User: The target is a CdiI C-terminal domain-containing protein from a Streptomycetaceae bacterium, possibly just one domain of it, and the binder is a 71-residue minibinder.

Target sequence: MRFNIKFTGETAEDDDLVAVGEITLGEDWERFHAPIDYWSTRDYEQSWRIALNRLVDGEEVSCLITSMFEAKYSNFLTIWPLYRIGNQVHVQNELLFPEDLDKPFNASEPWLSVGPRETVSDDGRPISEWVVSLDEVRRFLEGRDADPKS

Starting binder: RARVYRFERRSDVSPDETEEELIELAFELAEEILEEHPNFNARSLPWLLRQLLDMMKNRRRRAIRERRRRQ

In silico complex, binder last:
Amino acid sequence: MRFNIKFTGETAEDDDLVAVGEITLGEDWERFHAPIDYWSTRDYEQSWRIALNRLVDGEEVSCLITSMFEAKYSNFLTIWPLYRIGNQVHVQNELLFPEDLDKPFNASEPWLSVGPRETVSDDGRPISEWVVSLDEVRRFLEGRDADPKS
Amino acid sequence: RARVYRFERRSDVSPDETEEELIELAFELAEEILEEHPNFNARSLPWLLRQLLDMMKNRRRRAIRERRRRQ
């Protein structure tokens, strides 16, 4: 599949409370490590499904979370902003520091903390971005619905 | 915009970087982040380094793929 996000079933060698995941973005893929002492893998998967269904349902901005901590113990989160432009979804990757937000971070609605899409950083460098189709996101969601165990 | 860190600041990862060099890049970026966040909770530092190292490894993989495409 050209879009996918999943846990591999492995944990980190040094910590059973760190789950290994992979995100597939066209011909690219990236590994991530997610803490599972606050959110379970099921919590991440539910958040991903909600975020992706927003795009399929017509919303222009959404957000995946791959590192979630209890708010009072964490300075940052790892997120993947999602920008729907026509029938394409532009994906970026960020470290989000809640102390930098004008409003408190809300894990149930992470897209509220996502700023406008930018393609060039303050330093004048291109911002890394992946593009997948909305149909690829829809197929991922349909596959997850057909396999309720995952 | 909010002071969030995008991967673009780490975009110059060479396909030839060793794991030790990726770790050094992660430490360098962590130092920049800590300077910009003086209230950073030290308990989160190992997690910050893990996320940055993931980003560096993912960047190297992409750079290897892009080099292969140009050849």
């Amino acid at each position: 599949m050209r879009f996918n996000i999943k846990f591999t079933g492995e944990t980190a060698e040094d910590d059973d409370l760190v789950a290994v995941g992979e995100i597939t973005l066209g011909e690219d893929w990236e590994r991530f490590h997610a803490p599972i002492d606050y959110w379970s893998t099921r919590d991440y998967e539910q958040s991903w499904r909600i975020a992706l269904n927003r795009l399929v349902d017509g919303e222009e901005v959404s957000c995946l979370i791959t590192s979630m901590f209890e708010a009072k113990y964490s300075n940052f989160l790892t997120i993947w902003p999602l920008y729907r432009i026509g029938n394409q979804v532009h994906v970026q990757n960020e470290l989000l520091f809640p102390e930098d937000l004008d409003k408190p971070f809300n894990a149930s609605e992470p897209w509220l903390s996502v700023g406008p899409r930018e393609t060039v950083s303050d330093d004048g460098r291109p911002i890394s971005e992946w593009v997948v189709s909305l149909d690829e996101v829809r197929r991922f969601l349909e596959g997850r619905d057909a396999d309720p165990k995952s | 915009r909010a002071r969030v860190y995008r991967f673009e600041r780490r975009s110059d990862v060479s396909p030839d970087e060793t794991e030790e060099e990726l770790i050094e890049l992660a430490f360098e970026l962590a130092e920049e982040i800590l300077e910009e966040h003086p209230n950073f909770n030290a308990r989160s530092l190992p997690w910050l380094l893990r996320q940055l190292l993931d980003m560096m490894k993912n960047r190297r993989r992409r750079a290897i793929r892009e080099r292969r495409r140009r050849q």

What is the site like?

Advisor: It spans several strands and their neighbouring loops. The binder's N-terminal strand pairs with target Leu95, while its second helix lies across target His33 and Phe76 and reaches the acidic Glu27 and Asp28. All structures and outcomes here are computed predictions, not experimental findings. Each mutant is compared with the reference, the best design so far.

User: Does arginine 62 to valine give the target a stronger partner than the starting design?

Advisor: No, an equivalent one is predicted. Binder Arg62, in the second helix, only grazes target Asp28, Ser128 and Trp130, and valine just brushes Asp28. There seems little to lose, and the reference stays.

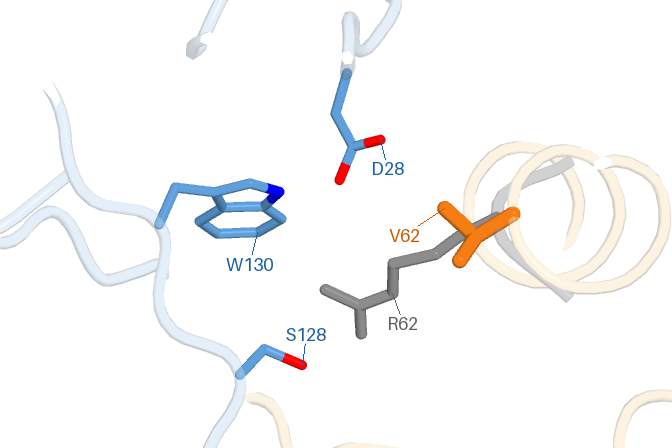
Arginine 62 to valine near target Asp28, Ser128 and Trp130, with the old side chain gray, the new one orange and target residues blue. In every panel, a dashed line is a polar contact in that particular model; the text follows the consensus of the predictions, so the two can differ.

User: Does arginine 3 to alanine favour binding or disfavour it?

Advisor: It favours it, by prediction. Binder Arg3, just before the strand, rests against target Asp100. Alanine keeps that contact, adds Leu101 and forms a backbone hydrogen bond with Phe97. A small side chain may let the main chain settle closer and extend the pairing. This mutant becomes the reference.

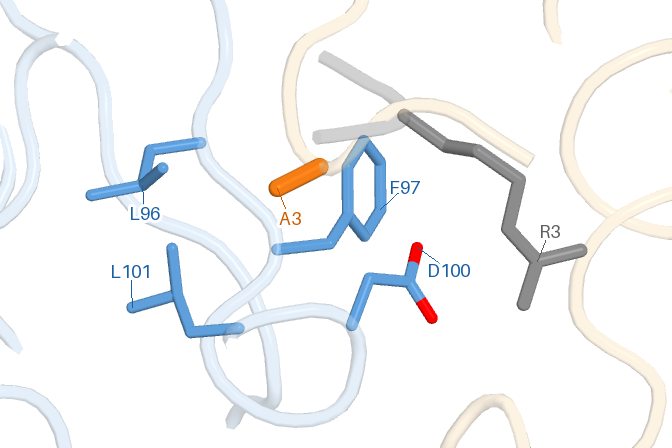
Arginine 3 to alanine beside target Phe97, Asp100 and Leu101.

User: Does asparagine 41 to phenylalanine make this a better binder?

Advisor: No, it is predicted to be no different. Binder Asn41, in the loop between the helices, hydrogen-bonds to the backbone of target Lys72. Phenylalanine instead lies along Lys72 through Asn75, with its backbone bonding to Asn75. This largely polar patch may offer a ring little reward, and Asn41 stays.

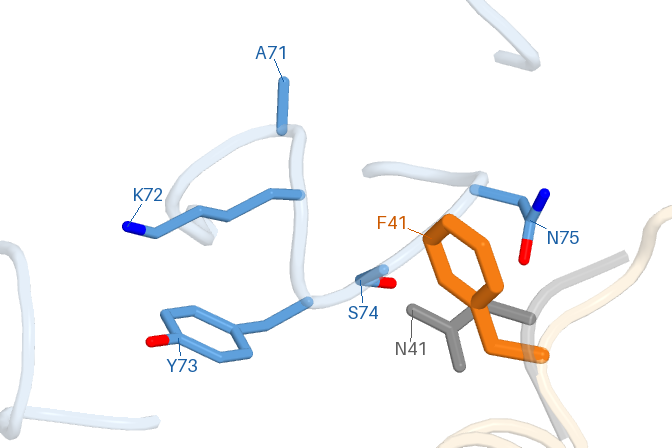
Asparagine 41 to phenylalanine along target Lys72, Tyr73, Ser74 and Asn75.

User: Would the binder bind better or worse after glutamate 8 to aspartate?

Advisor: Much worse, the predictions say. Binder Glu8, just past the strand, sits against target Ile127 and hydrogen-bonds to Ser128. Aspartate hardly reaches that loop, and binder Ala3 loses its backbone bond to target Phe97. The charge is unchanged, so the shorter reach is a likely cause. Glu8 is kept.

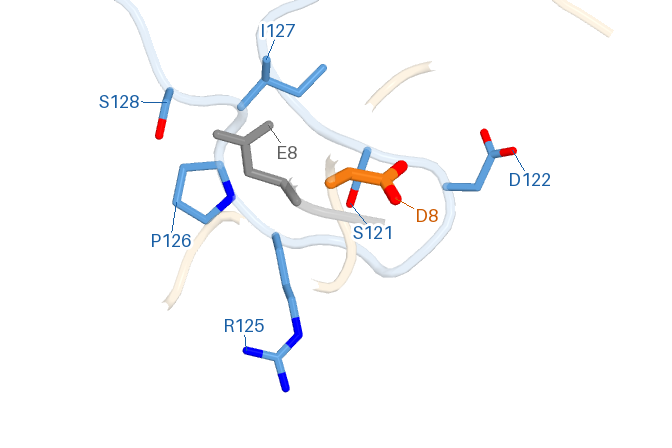
Glutamate 8 to aspartate near target Ser121, Arg125, Ile127 and Ser128.

User: If I skip leucine 48 to methionine, do I miss a better binder?

Advisor: No, it is expected to bind about the same. Binder Leu48, in the second helix, leans on target Phe76, and methionine touches both Phe76 and Phe97. A flexible hydrophobic chain apparently suits these rings equally well. Leucine stays.

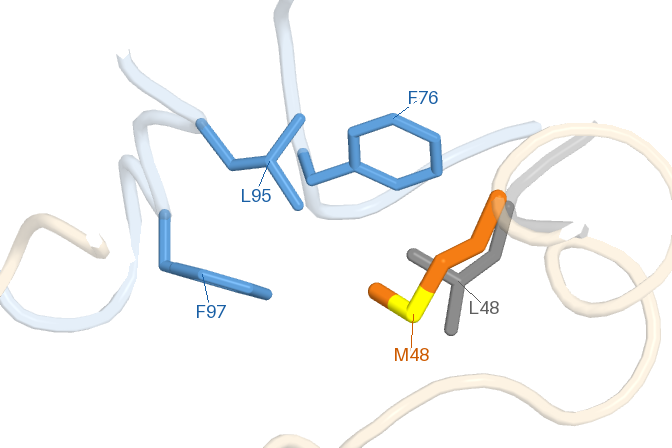
Leucine 48 to methionine beside target Phe76 and Phe97.

User: With valine 4 to threonine and glutamate 32 to lysine together, is the mutant tighter or looser?

Advisor: Tighter, as modelled. In the binder's strand, Val4 contacts target Glu94, while threonine contacts Leu96 too. In its first helix, Glu32 has no lasting contact, whereas lysine forms a salt bridge with target Asp123. Binder Phe7 also gains a backbone bond to target Asn93, though binder Glu8 loses some contacts. Threonine suits strands and lysine suits an acidic loop, but neither can be credited alone. Both carry forward in the new reference.

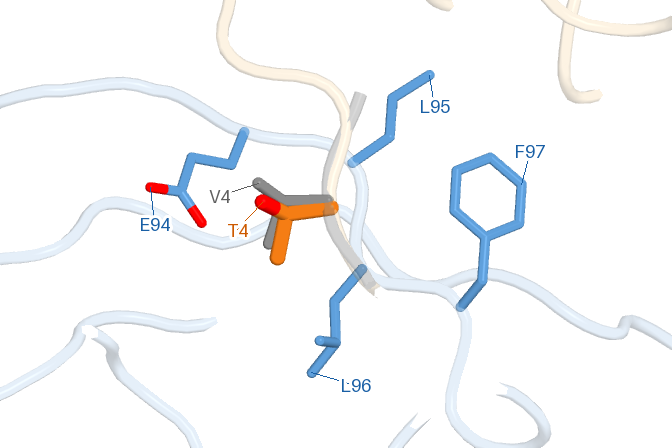
Valine 4 to threonine beside target Glu94 and Leu96.

User: Does arginine 9 to proline give the target a stronger partner?

Advisor: No, a far weaker one is predicted. Binder Arg9 uses its backbone to hydrogen-bond with target Pro126 and Ser128. Proline loses both bonds and only skims Asn93, while binder Ala3 loses its hold on target Phe97. Proline has no amide hydrogen and restricts the backbone, which probably disrupts this pairing. The reference stands.

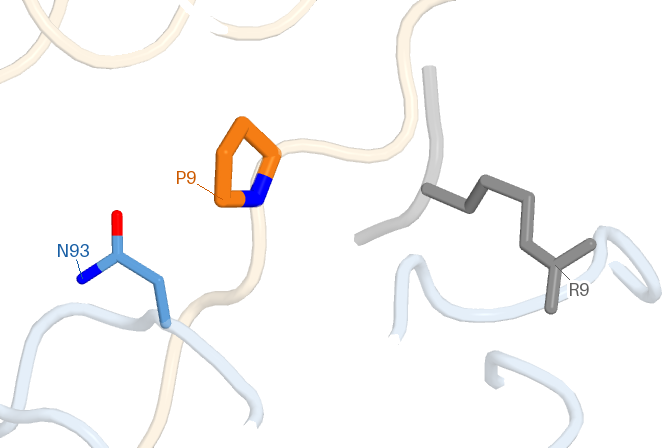
Arginine 9 to proline near target Asn93, with the old binder laid onto the new pose.

User: Do alanine 3 to leucine and arginine 6 to tyrosine together favour binding?

Advisor: They strongly disfavour it in the predictions. Binder Arg6, in the strand, forms salt bridges with target Glu94 and Glu118 and bonds to the backbone of Pro116; tyrosine makes no stable contact. Leu3 gives up alanine's contacts with target Phe97, Asp100 and Leu101, and binder Tyr5 unpairs from target Leu95. Lost charge, added bulk or both could be responsible. Neither mutation is kept.

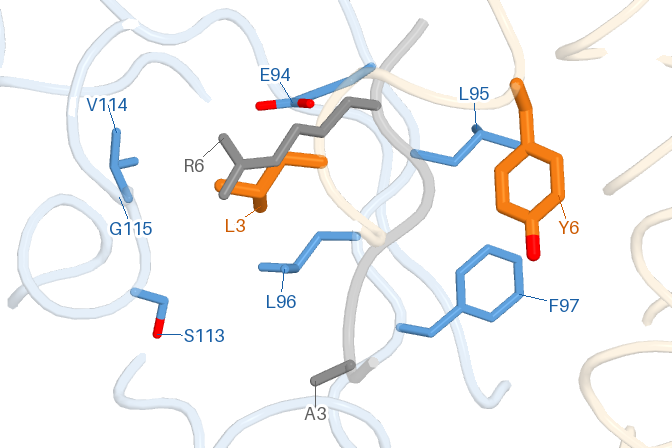
Arginine 6 to tyrosine and alanine 3 to leucine near target Glu94, Leu95 and Phe97, with the old binder laid onto the new pose.

User: Do arginine 9 to leucine and asparagine 39 to isoleucine make a better binder?

Advisor: No, predicted binding is similar, so the reference holds. Binder Leu9 keeps both of arginine's backbone bonds to target Pro126 and Ser128, which suggests that the main chain is what counts here and fits the proline result. In the binder's loop between the helices, Ile39 loses asparagine's backbone bond to target Asn75, with no net cost evident for the pair.

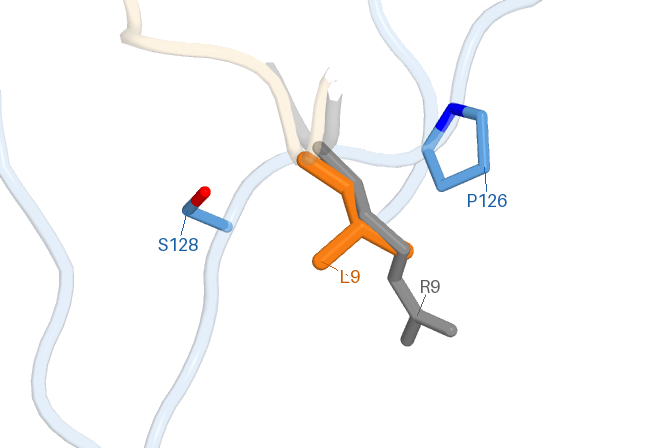
Arginine 9 to leucine beside target Pro126 and Ser128.

User: Would binding be better or worse after leucine 48 to tryptophan?

Advisor: Worse, according to the modelling. Tryptophan keeps leucine's contact with target Phe76 and adds Leu95, but binder Tyr5 no longer rests on that Leu95, and binder His37 loses its hydrogen bond to target Asp100. Since methionine is tolerated, the large rigid ring may be crowding its neighbours. Leu48 remains.

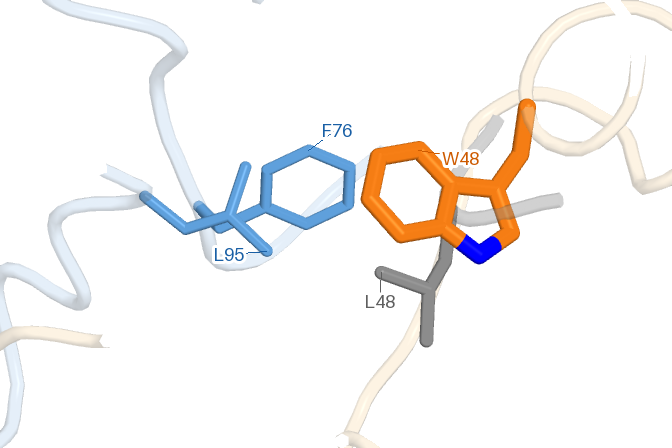
Leucine 48 to tryptophan beside target Phe76 and Leu95.

User: Would passing over arginine 6 to leucine with phenylalanine 7 to threonine mean missing a better binder?

Advisor: No, predicted binding declines sharply, and both are discarded. Binder Leu6 lacks arginine's salt bridges to target Glu94 and Glu118 and scarcely meets Leu95. Binder Phe7 lies against target Asn93 and Leu95 and makes backbone bonds with Asn93 and Ser128, all of which threonine loses. As with tyrosine, an uncharged residue 6 seems ill suited to the two glutamates, but the second mutation again prevents assigning the blame.

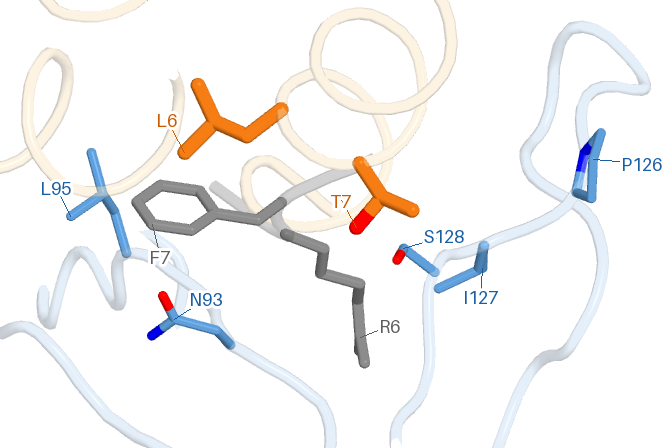
Arginine 6 to leucine and phenylalanine 7 to threonine near target Asn93, Leu95 and Ser128, with the old binder laid onto the new pose.

User: Is the alanine 2 to serine mutant tighter or looser than the reference?

Advisor: Neither; its predicted affinity matches. Both residues, near the binder's N-terminus, make only glancing contact with target Asp100, so the added hydroxyl seems to find no partner. Ala2 stays.

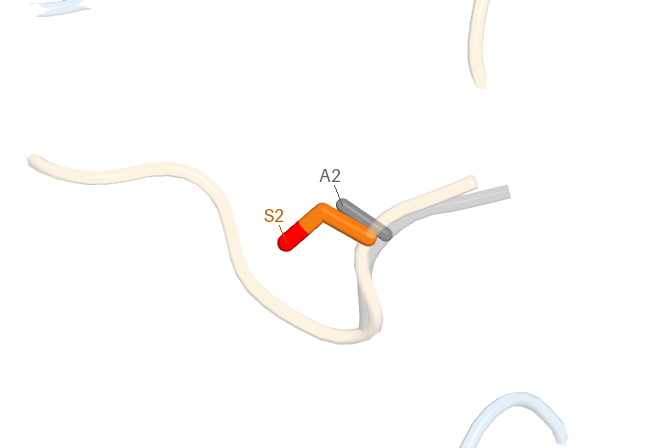
Alanine 2 to serine, with no target residue close enough to be drawn.

User: Do tyrosine 5 to methionine and glutamate 8 to proline give the target a stronger partner?

Advisor: No, a much weaker one is expected. Binder Tyr5 pairs with the backbone of target Leu95 and rests against it, while Glu8 now hydrogen-bonds to target Ser121 and Ser128. Methionine and proline keep none of this, and the backbone bonds of binder Phe7 go too. Proline plausibly distorts the segment, though methionine may contribute. The reference is unchanged.

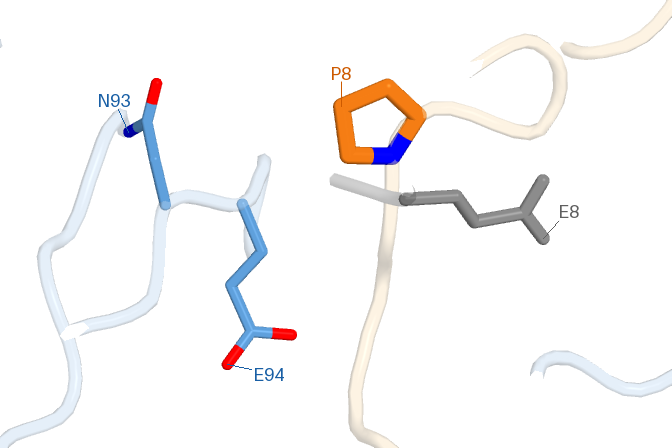
Glutamate 8 to proline near target Asn93 and Glu94, with the old binder laid onto the new pose.

User: Does arginine 65 to lysine favour binding or disfavour it?

Advisor: Neither, the predictions suggest. Binder Arg65, late in the second helix, bonds to the backbone of target Glu27 and forms a salt bridge with Asp28. Lysine keeps only the first, so this peripheral bridge probably adds little. Arginine is retained.

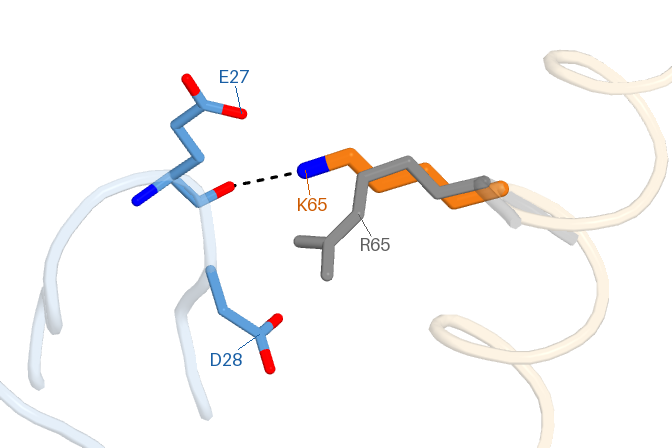
Arginine 65 to lysine beside target Glu27 and Asp28.

User: Do serine 44 to tyrosine and arginine 50 to asparagine improve the binder?

Advisor: No, the modelled binding is about the same. In the binder's second helix, Ser44 hydrogen-bonds to target Ser74 and Asn75, whereas tyrosine nestles against Phe69, Tyr73 and Asn75. Binder Asn50 loses arginine's salt bridge to target Asp14 and its contacts with Val18 and His33. A gain may offset a loss, or both may be minor. Neither is adopted.

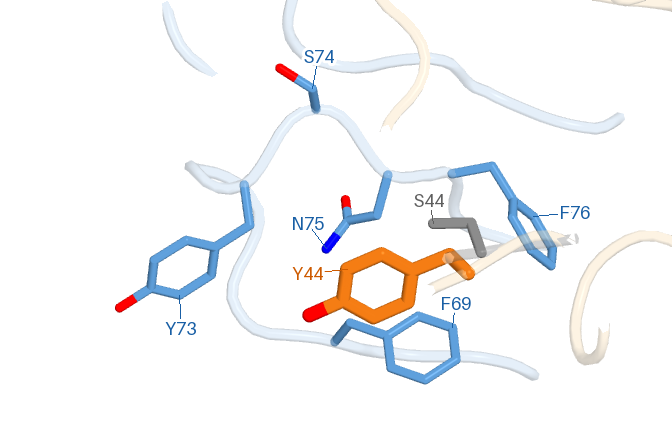
Serine 44 to tyrosine among target Phe69, Tyr73, Ser74 and Asn75.

User: Would the binder bind better or worse after glutamate 8 to arginine?

Advisor: Far worse, by prediction. Binder Glu8 sits near the like-charged target Asp123, but it also bonds to Ser121 and lies against Arg125. Arginine makes no persistent contact, and binder Ala3 loses its bond to target Phe97. Taken with the aspartate result, this suggests that the loop needs glutamate's length, perhaps along with its charge. Glu8 stays.

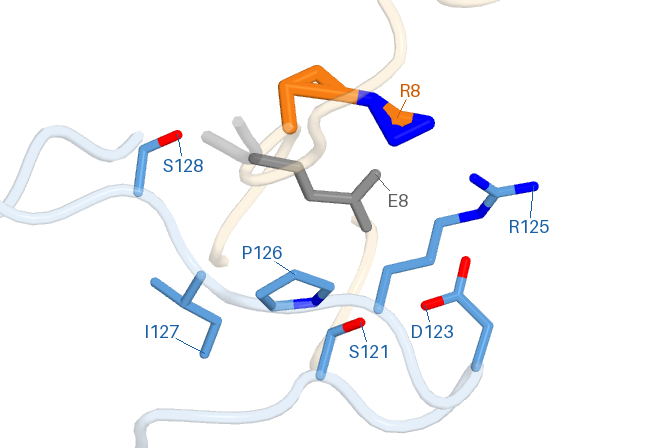
Glutamate 8 to arginine near target Ser121, Asp123 and Arg125.

User: If I leave out arginine 62 to lysine, do I lose a better binder?

Advisor: No, it is predicted to bind about equally, so the reference stays. Binder Arg62 now forms a salt bridge with target Asp28, which lysine only brushes. As with valine, the position seems to matter little.

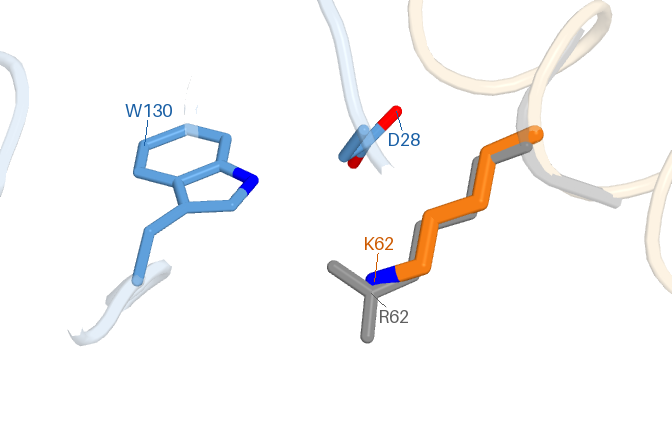
Arginine 62 to lysine near target Asp28 and Trp130.

User: Which design comes out best overall?

Advisor: The one carrying arginine 3 to alanine, valine 4 to threonine and glutamate 32 to lysine. It is predicted to bind far better than the start, with a confidently modelled interface.

Final binder: RAATYRFERRSDVSPDETEEELIELAFELAEKILEEHPNFNARSLPWLLRQLLDMMKNRRRRAIRERRRRQ

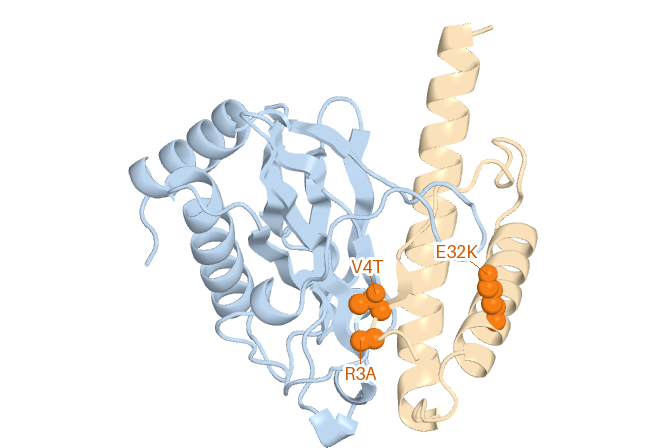
The whole final complex, with the target pale blue, the binder pale orange and the side chains that differ from the start as orange spheres.

User: So what does this target want from a binder?

Advisor: Above all, the predictions favour an intact binder segment from residues 3 to 9, its backbone paired with target Phe97, Leu95, Asn93, Ser128 and Pro126. They favour a small residue at 3 and glutamate at 8. Thr4 and Lys32 help as a pair, with the lysine facing target Asp123. Tyr5, the positive Arg6 and Phe7 look worth keeping, though they are only changed in double mutants.

On the binder's second helix, a medium-sized hydrophobic residue at 48 suits target Phe76. Trp47 covers target Val18, Phe69 and Phe76, and Gln51, Asp54 and Asn58 hydrogen-bond to the target backbone at His33 and Arg31, but these four go untested. Binder positions 2, 41, 62 and 65 tolerate the changes tried.

The predictions argue against proline in the paired segment, aspartate or arginine at 8 and tryptophan at 48, and more tentatively against removing the positive charge at 6.